# Mutating an antibody Fv against an anti-sigma factor antagonist

Target, an anti-sigma factor antagonist: MPRPAEHPSDRDGEGDEERGGLHVVTGREGATRVVTVTGELDHDTGDVLRRALALPADEGPEDEGLERIVVDLTGLRFCDSTGLNILLRTRLDAETAGLRMELAGPRPVVARLFALTGVDGVLRIHPDLGAALRAPRPVADAPPSDGD

Starting Fv, with heavy (HC) and light (LC) chains each numbered sequentially: VH: EVQLQQSGPELVQPGASVKISCKTSGYTSKYQPIHWVKQSHGKSLEWIGGIVPGTGKTSYKQSFKDKATLTVDKSSSTAYMELNSLTSEDSAVYYCATQKLLYWGQGTLVTVSA VL: DILLTQSPAILSVSPGERVSFSCRASQSINDFLHWFQQRINGSPRLLIEYAKSLESGIPSRFSGSGSGTDFTLTINSVESEDIADYYCQQDFNLPWTFGSGTKLEIK

Backbone model:
């Protein structure tokens, strides 16, 4: 159940970055880093998301026990091929590092793009952030299947 | 300040092995790989492979899979590359670098003498 | 493997001139193209990541453009400290690859 008017301060945590028409807020829920994206994701705005999705460069207290990254897309109105490649590259980097990456709440236009390009076959997509946070942890030996 | 300090130059005979070290400071991530790059005389840069400190997971360019072995010692924040069965074609400068190749070591010259 | 073709091999220019370095990929790599500078006896230095994004601490006279297969690094007004070799590099697919470089000389 996306809330287009939801204010980022409700998730105020460790990071809040904006460039042009994209706003990114990072926070932590247990073993999950939550990256909340609002606006339009394209080649002009992608650097903000790349920085927010960067794997931790050092092990501070805020990075202890991290097991996955969830990108909350409920506020994302537009995504082009640059945005897709950012998400796909982040998945590869996270998996290599022993972390999971999952998506939550894409709007219909973005979800259609994911289906057309096959992103929903390689990234687990939840209907909303609440569902993602409630989902049981999968076994880390995942086969090349997109069926959860 | 991030620094990558590599071990010093090596002069070795054909058939020998060499192990190059890369000690990091100010960069302690278990999530971000350390990469290795070969630079042959005359400008060629060639990615060898990378290793993620936290998982030990490696990736290699196919041509280096039987030449190079990447390891890491997390307790000393040191990554290693071992090159085996050296030939004159292995004479080069070898670099370590962080993820995205943002920070580089100073390079280690390996010379394989006939 | 994705081949990166850099041209020309050597650029020789006067101080203050505008110069451009070309890099062409053998297949589309979206914006996963990065530019490096290597001065004599130095390690490579990242100038631009993702085709256009200038790294912190790099002078604003450097800029990058392009996507897909054709990429350009530009120095708007060349300075003597810019004498170096310049490389493009892709990390779209493994193995990562570099171009053969362009040497910048200043007359």
């Amino acid at each position: 159940m996306p809330r287009p008017a939801e204010h980022p301060s409700d998730r105020d945590g460790e990071g809040d970055e904006e460039r042009g028409g994209l706003h990114v807020v990072t926070g932590r829920e247990g073993a999950t880093r939550v990256v909340t994206v609002t606006g339009e994701l394209d080649h002009d705005t992608g650097d903000v998301l790349r920085r927010a999705l960067a794997l931790p460069a050092d092990e501070g207290p805020e990075d202890e026990g991290l097991e996955r990254i969830v990108v909350d897309l409920t506020g994302l109105r537009f995504c082009d091929s640059t945005g897709l490649n950012i998400l796909l590259r982040t998945r590869l980097d996270a998996e290599t590092a022993g972390l999971r990456m999952e998506l939550a709440g894409p709007r219909p236009v973005v979800a259609r793009l994911f289906a057309l390009t096959g992103v929903d076959g390689v990234l687990r997509i939840h209907p909303d952030l609440g569902a993602a946070l409630r989902a049981p942890r999968p076994v880390a030996d995942a086969p090349p299947s997109d069926g959860d | 300040e991030v620094q990558l300090q590599q071990s010093g130059p090596e002069l070795v005979q054909p058939g020998a092995s060499v192990k190059i070290s890369c000690k990091t400071s100010g960069y302690t991530s278990k999530y971000q790989p350390i990469h290795w790059v070969k630079q042959s005389h005359g400008k060629s840069l060639e990615w060898i492979g990378g290793i993620v400190p936290g998982t030990g997971k490696t990736s290699y360019k196919q041509s280096f899979k039987d030449k190079a072995t990447l390891t890491v010692d997390k307790s000393s924040s040191t990554a290693y590359m071992e090159l085996n069965s050296l030939t004159s074609e292995d004479s080069a400068v070898y670099y370590c670098a962080t993820q995205k190749l943002l920070y580089w070591g100073q390079g280690t010259l390996v010379t394989v003498s006939a | 493997d994705i081949l990166l073709t850099q041209s020309p091999a050597i650029l020789s220019v006067s101080p203050g001139e505008r110069v451009s370095f070309s890099c062409r990929a053998s297949q589309s790599i979206n914006d996963f193209l990065h530019w490096f500078q290597q001065r004599i006896n130095g390690s490579p230095r990242l100038l631009i990541e993702y085709a256009k994004s200038l790294e912190s601490g790099i002078p604003s006279r450097f800029s990058g453009s392009g996507s897909g297969t054709d990429f350009t690094l530009t120095i708007n007004s060349v300075e003597s400290e810019d004498i170096a070799d310049y490389y493009c590099q892709q990390d779209f697919n493994l193995p990562w690859t570099f171009g053969s470089g362009t040497k910048l000389e200043i007359k």

All structures and binding changes here are computed predictions, not laboratory measurements.

## HC Q32Y with LC N30D, F32Y and L94Y

HC Q32, in CDR-H1, hydrogen-bonds to the backbone of target L55 and rests on A57. In CDR-L1, LC N30 grazes target S81, T82 and N85, while LC F32 lies against N85 and R89. LC L94, in CDR-L3, has no lasting contact. With these mutations in place, predicted binding rises, and this mutant becomes the parent.

HC Y32 keeps the old contacts and adds packing against target L55. LC D30 hydrogen-bonds to target T82 and N85, LC Y32 to the N85 backbone, and LC Y94 brushes L92. HC K100 gains a salt bridge to target D93, while HC T55 loses T96 and A97. Extra packing and hydrogen bonding probably help, but no single mutation can be credited.

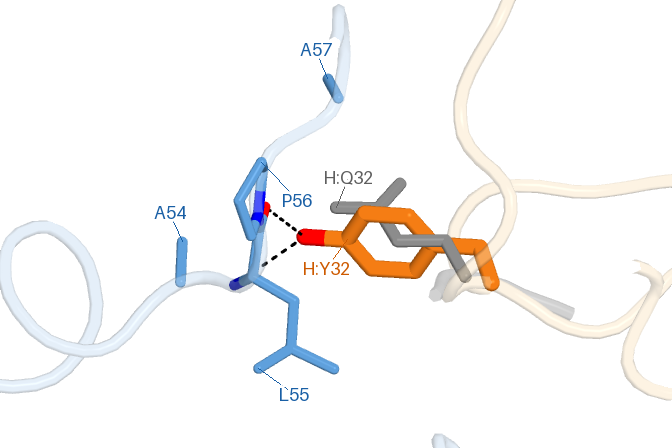
HC Q32Y beside target A54, L55, P56 and A57, with the old side chain gray, the new one orange and target residues blue. Here and below, any dashes link polar atoms that lie close in one sampled model; only those that persist from model to model count as bonds in the text.

## LC W96Y

LC W96, in CDR-L3, only skims target R89. The predicted verdict on W96Y is essentially unchanged binding, so the parent stays. The tyrosine hydrogen-bonds to R89, which apparently is not enough by itself.

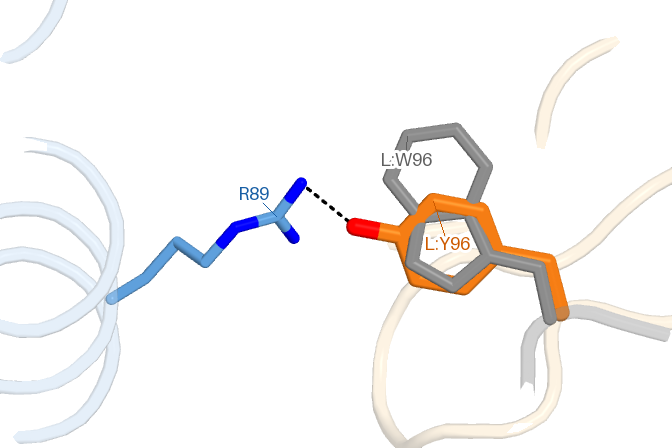
LC W96Y beside target R89.

## HC K57H with LC Y32E

HC K57, in CDR-H2, grazes target T96. LC Y32 lies against target N85 and R89 and bonds to the N85 backbone. If you make both mutations, predicted binding goes down sharply.

HC H57 settles against T96 and LC E32 forms a salt bridge with R89, but the pose shifts and LC D91 loses its backbone hydrogen bond to R89. A charge pair may be a poor substitute for a ring on this helix, though the histidine could share the blame.

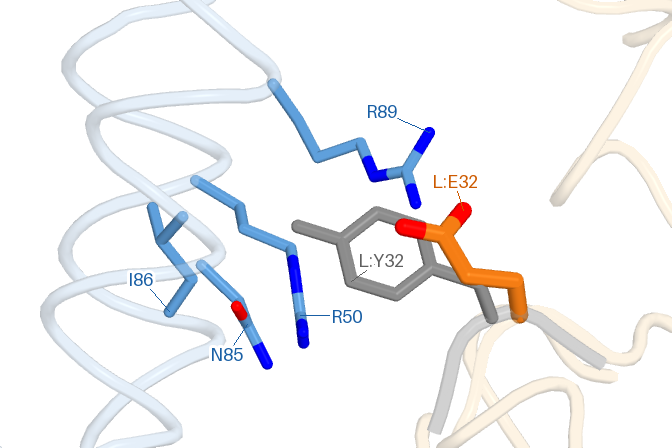
LC Y32E with target R50, N85, I86 and R89.

## HC Y27S with LC D30T, Y32Q and Y50F

HC Y27 brushes target A57 and D58. LC D30 bonds to target T82 and N85, LC Y32 covers N85 and R89, and LC Y50, in CDR-L2, leans on R50. These mutations greatly weaken predicted binding.

The mutant cannot be placed reliably, so its contacts are unknown. Losing rings and hydrogen-bonding groups together plausibly costs too much.

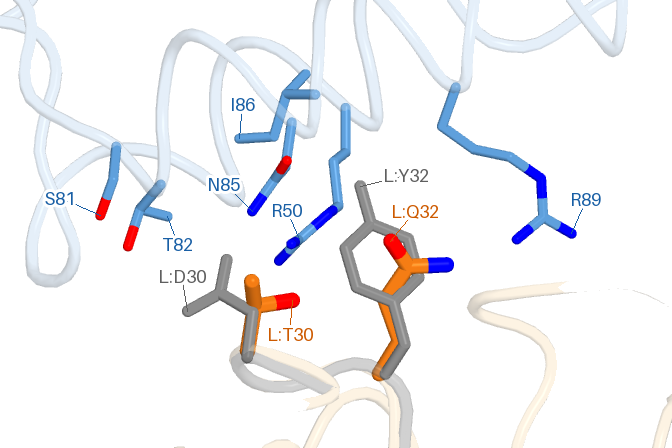
LC Y32Q and D30T, overlaid on the parent's pose, with target R50, S81, T82, N85, I86 and R89.

## HC Y31K and V52H with LC Y50F and F92H

HC Y31 nestles among target L55, P56, E59, A97 and L99, and HC V52 touches T96. LC Y50 meets target R50, and LC F92 skims N85 and R89. The predicted outcome for engagement of the target is a large loss.

No dependable pose emerges. Lysine seems ill suited to the mostly nonpolar surroundings of HC 31, but that mutation is not tested alone.

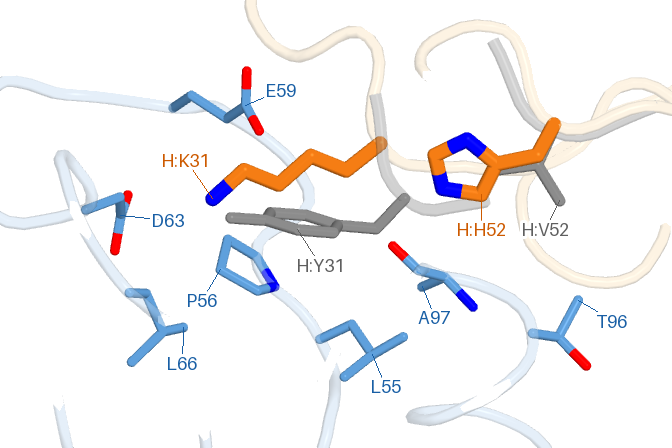
HC Y31K and V52H, overlaid on the parent's pose, with target L55, P56, E59, D63, L66, T96 and A97.

## LC Y50Q

The ring of LC Y50 lies against target R50. Provided Y50Q is present, the binder's hold is predicted to loosen greatly.

Glutamine still reaches R50, so the contacts alone do not explain the drop. An aromatic face can stack with arginine in a cation–π interaction, which a flexible amide probably cannot replace.

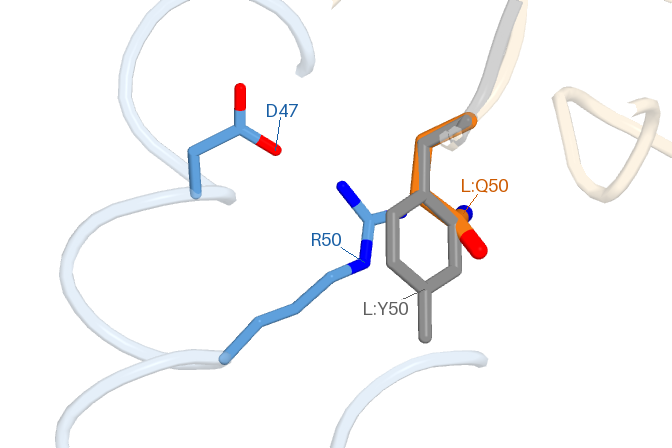
LC Y50Q with target D47 and R50.

## HC V52E with LC F92Y

HC V52 sits against target T96, and LC F92 lightly touches target N85 and R89. With both mutations in place, predicted binding falls steeply.

The pose is too uncertain to read. Glutamate may be unwelcome near target E95 and the nonpolar A97, although the added LC hydroxyl cannot be excluded as a cause.

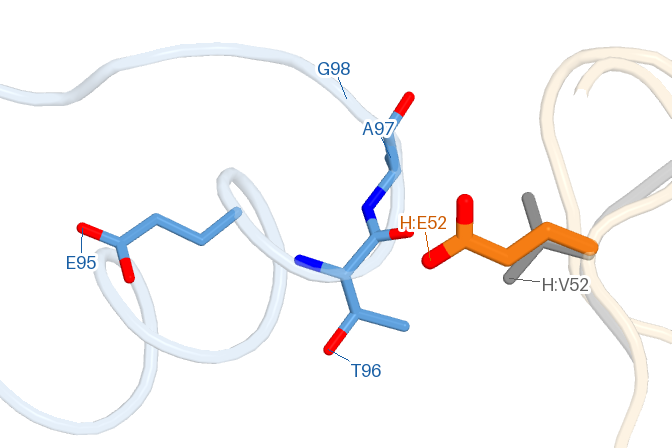
HC V52E, overlaid on the parent's pose, with target E95, T96, A97 and G98.

## HC S29R and Y32H with LC Y32F and D91E

HC S29 hydrogen-bonds to the backbone of target P56 and A57, next to HC Y32 on L55 and A57. LC Y32 engages target N85 and R89, and LC D91 holds R89 through a salt bridge, packing and a backbone hydrogen bond. The predicted verdict is much reduced binding.

HC R29 merely grazes target D58, though HC H32 bonds to the L55 and P56 backbone. LC F32 retains only R89, and LC E91 gives up R89 and lies near the like-charged target D93. Lost anchoring and charge repulsion likely outweigh the new contacts.

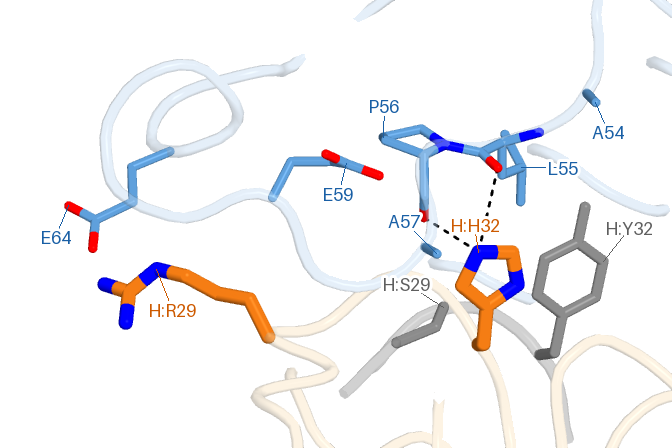
HC Y32H and S29R with target A54, L55, P56, A57, E59 and E64.

## HC S29Q with LC D31L, K52Q and F92D

HC S29 grips the target backbone at P56 and A57. LC D31 pairs with target R50, LC K52 bonds to H43, and LC F92 brushes N85 and R89. If you make these mutations, predicted binding drops a long way, and the parent again stays.

There is no trustworthy pose to explain the loss. One possibility is that glutamine is too long for the close backbone approach that serine allows.

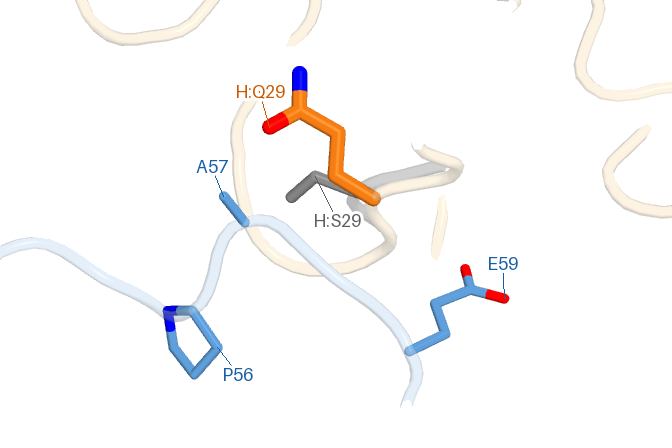
HC S29Q with target P56, A57 and E59.

## LC S53N and W96Y

LC S53, in CDR-L2, hydrogen-bonds to target D47, and LC W96 skims target R89. What this pair does to predicted binding is strengthen it, and both mutations are carried forward.

LC N53 keeps the D47 bond and LC Y96 bonds to R89. LC K52 gains a salt bridge to D47, although LC D31 now sits close to that same acid. Since W96Y alone makes little difference, the gain probably comes from S53N or from the combination.

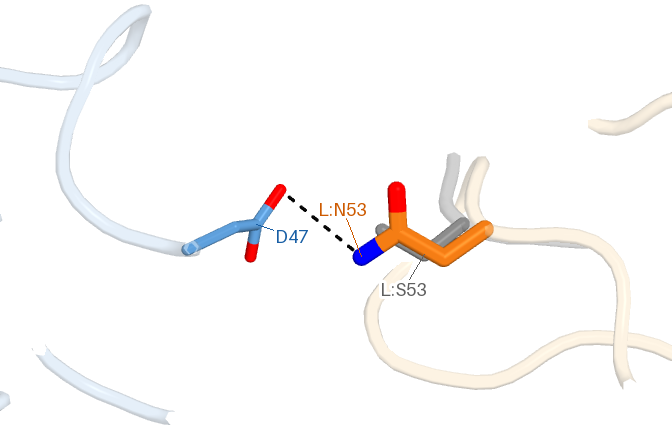
LC S53N beside target D47.

## HC T28L

HC T28 has only glancing contact with target D58 and E59. The predicted outcome of T28L is no real change, and it is not kept.

The leucine finds no stable partner. HC Y27 gains packing with D58 while HC K30 loses it with E59, perhaps an even trade.

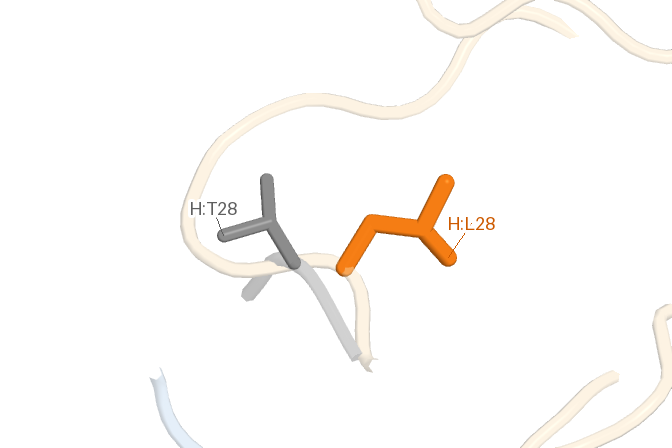
HC T28L, with no target residue close enough to be drawn.

## LC D31P

LC D31 forms a salt bridge with target R50 but also lies near the negative target D47. Provided D31P is present, the binder's hold is predicted to tighten, making this the new parent.

Proline rests against target I86. LC Y32 now reaches R50 but loses its N85 hydrogen bond, while LC D30 bonds to H43 and switches to a backbone bond with N85. HC K57 comes off target T96. Relieved repulsion, nonpolar contact and perhaps a stiffer loop seem to be worth more than the salt bridge.

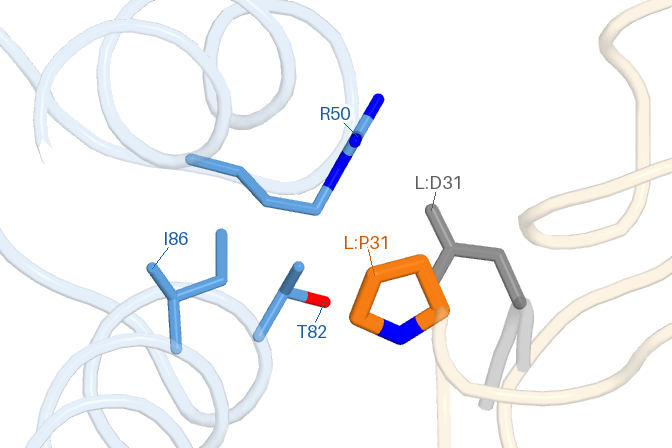
LC D31P with target R50, T82 and I86.

## HC Y32Q with LC Y94L

Both mutations restore starting residues. HC Y32 covers target L55 and A57, and LC Y94 touches target L92 and G147. With the pair in place, predicted binding falls.

HC Q32 keeps the L55 backbone bond but loses the packing, and LC L94 reaches only L92. Small gains elsewhere do not compensate, which suggests that at least one ring matters for the surface it covers.

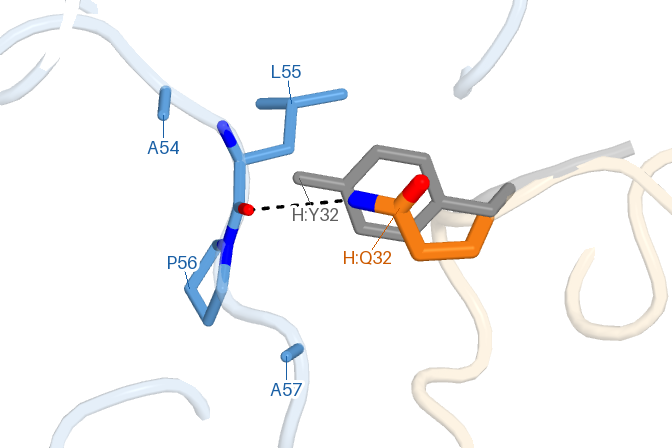
HC Y32Q with target A54, L55, P56 and A57.

## HC T28L and K30R

HC T28 grazes target D58, and HC K30 lies along target E59 in a salt bridge. The predicted verdict is about the same binding, and the parent stays.

Leucine again has no steady partner, and arginine reproduces the lysine's contacts, so the interface changes little.

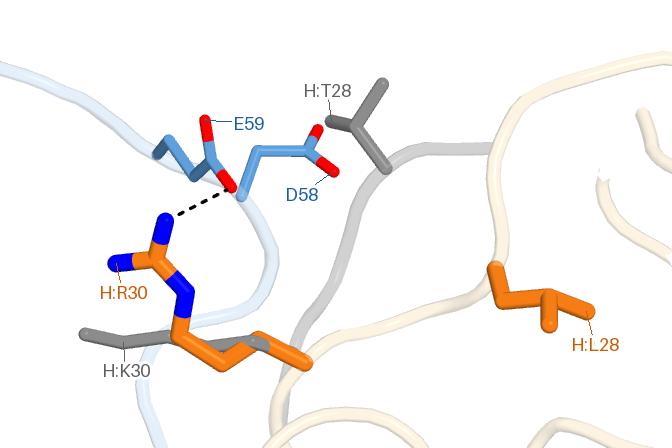
HC K30R and T28L with target D58 and E59.

## HC S29R, Y32I and K100Y with LC I29N

HC S29 and Y32 hold the target loop from L55 to A57. HC K100, in CDR-H3, pairs with target D93, and LC I29 brushes target N85. If you make these mutations, predicted binding goes down heavily.

The pose shifts. HC R29 touches A57 without the hydrogen bonds, HC I32 loses contact, and HC Y100 only skims target L55 and R89. LC N29 still brushes N85, but LC Y32 slips off it. Removing several polar anchors together is the likely cause.

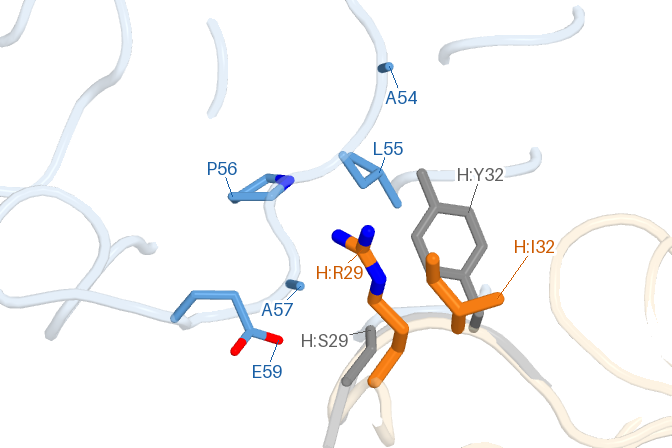
HC S29R and Y32I with target A54, L55, P56, A57 and E59.

## HC Y27L and V52Y

HC Y27 grazes target A57, and HC V52 rests on target T96. These mutations weaken predicted binding and are dropped.

HC L27 meets target D58, while HC Y52 hydrogen-bonds to T96 and lies against T96 and A97. Contacts increase, so they do not account for the loss.

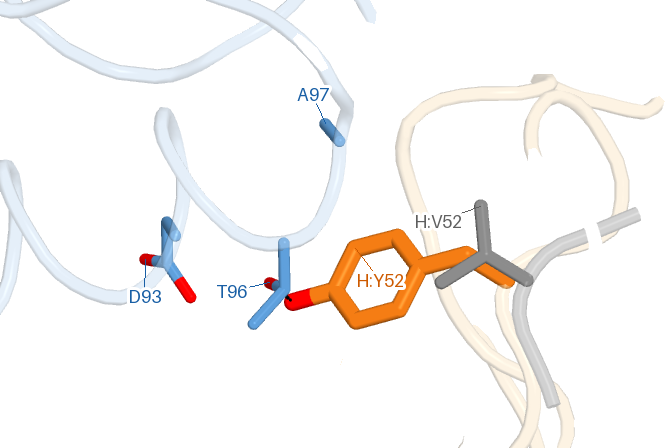
HC V52Y with target D93, T96 and A97.

## HC K30R

HC K30 has both packing and a salt bridge with target E59. The predicted outcome of K30R alone is no appreciable change, so the lysine stays.

Arginine keeps the packing but here lacks the salt bridge, suggesting that this charge pair contributes little.

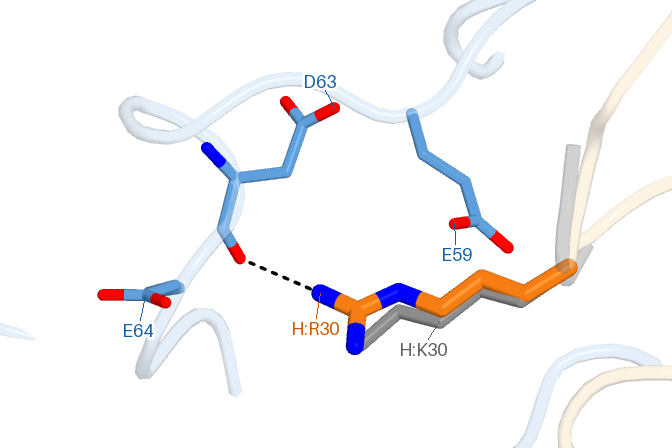
HC K30R with target E59, D63 and E64.

## The resulting design

The best design is the parent established by LC D31P: VH: EVQLQQSGPELVQPGASVKISCKTSGYTSKYYPIHWVKQSHGKSLEWIGGIVPGTGKTSYKQSFKDKATLTVDKSSSTAYMELNSLTSEDSAVYYCATQKLLYWGQGTLVTVSA VL: DILLTQSPAILSVSPGERVSFSCRASQSIDPYLHWFQQRINGSPRLLIEYAKNLESGIPSRFSGSGSGTDFTLTINSVESEDIADYYCQQDFNYPYTFGSGTKLEIK

It carries HC Q32Y and LC N30D, D31P, F32Y, S53N, L94Y and W96Y. Its modelled interface is confident, and it is predicted to bind far better than the starting Fv.

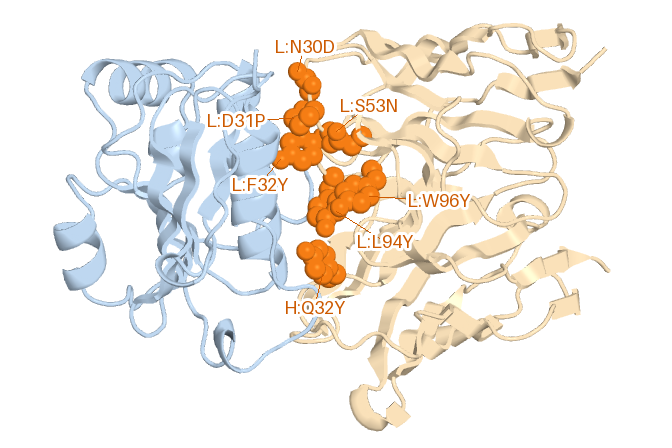
The whole final complex, with the target pale blue, the binder pale orange and side chains that differ from the start as orange spheres.

## What this target wants from a binder

On the target's helices, the predictions favor aromatic rings against arginines: LC Y50 on R50, and LC Y32 across R50, N85, I86 and R89. The clearest evidence is at LC 50, where glutamine alone is very costly. Target R89 also receives hydrogen bonds from LC D91 and Y96. Near target D47 and I86, the predictions favor proline over aspartate at LC 31, with polar LC D30 and N53 supplying hydrogen bonds.

Along the target's L55–A57 loop, they favor a small hydrogen-bonding serine at HC 29 and tyrosines at HC 31 and 32. They also support keeping compact HC V52 against target T96 and positive HC K100 opposite D93. Most of these preferences rest on combined mutations and are less certain. HC 28 and 30 tolerate the substitutions tried.

The predictions argue against replacing the central rings with flexible polar side chains, lengthening HC 29, or placing acids beside target D47 and D93. An added salt bridge or hydrogen bond does not by itself ensure better predicted binding.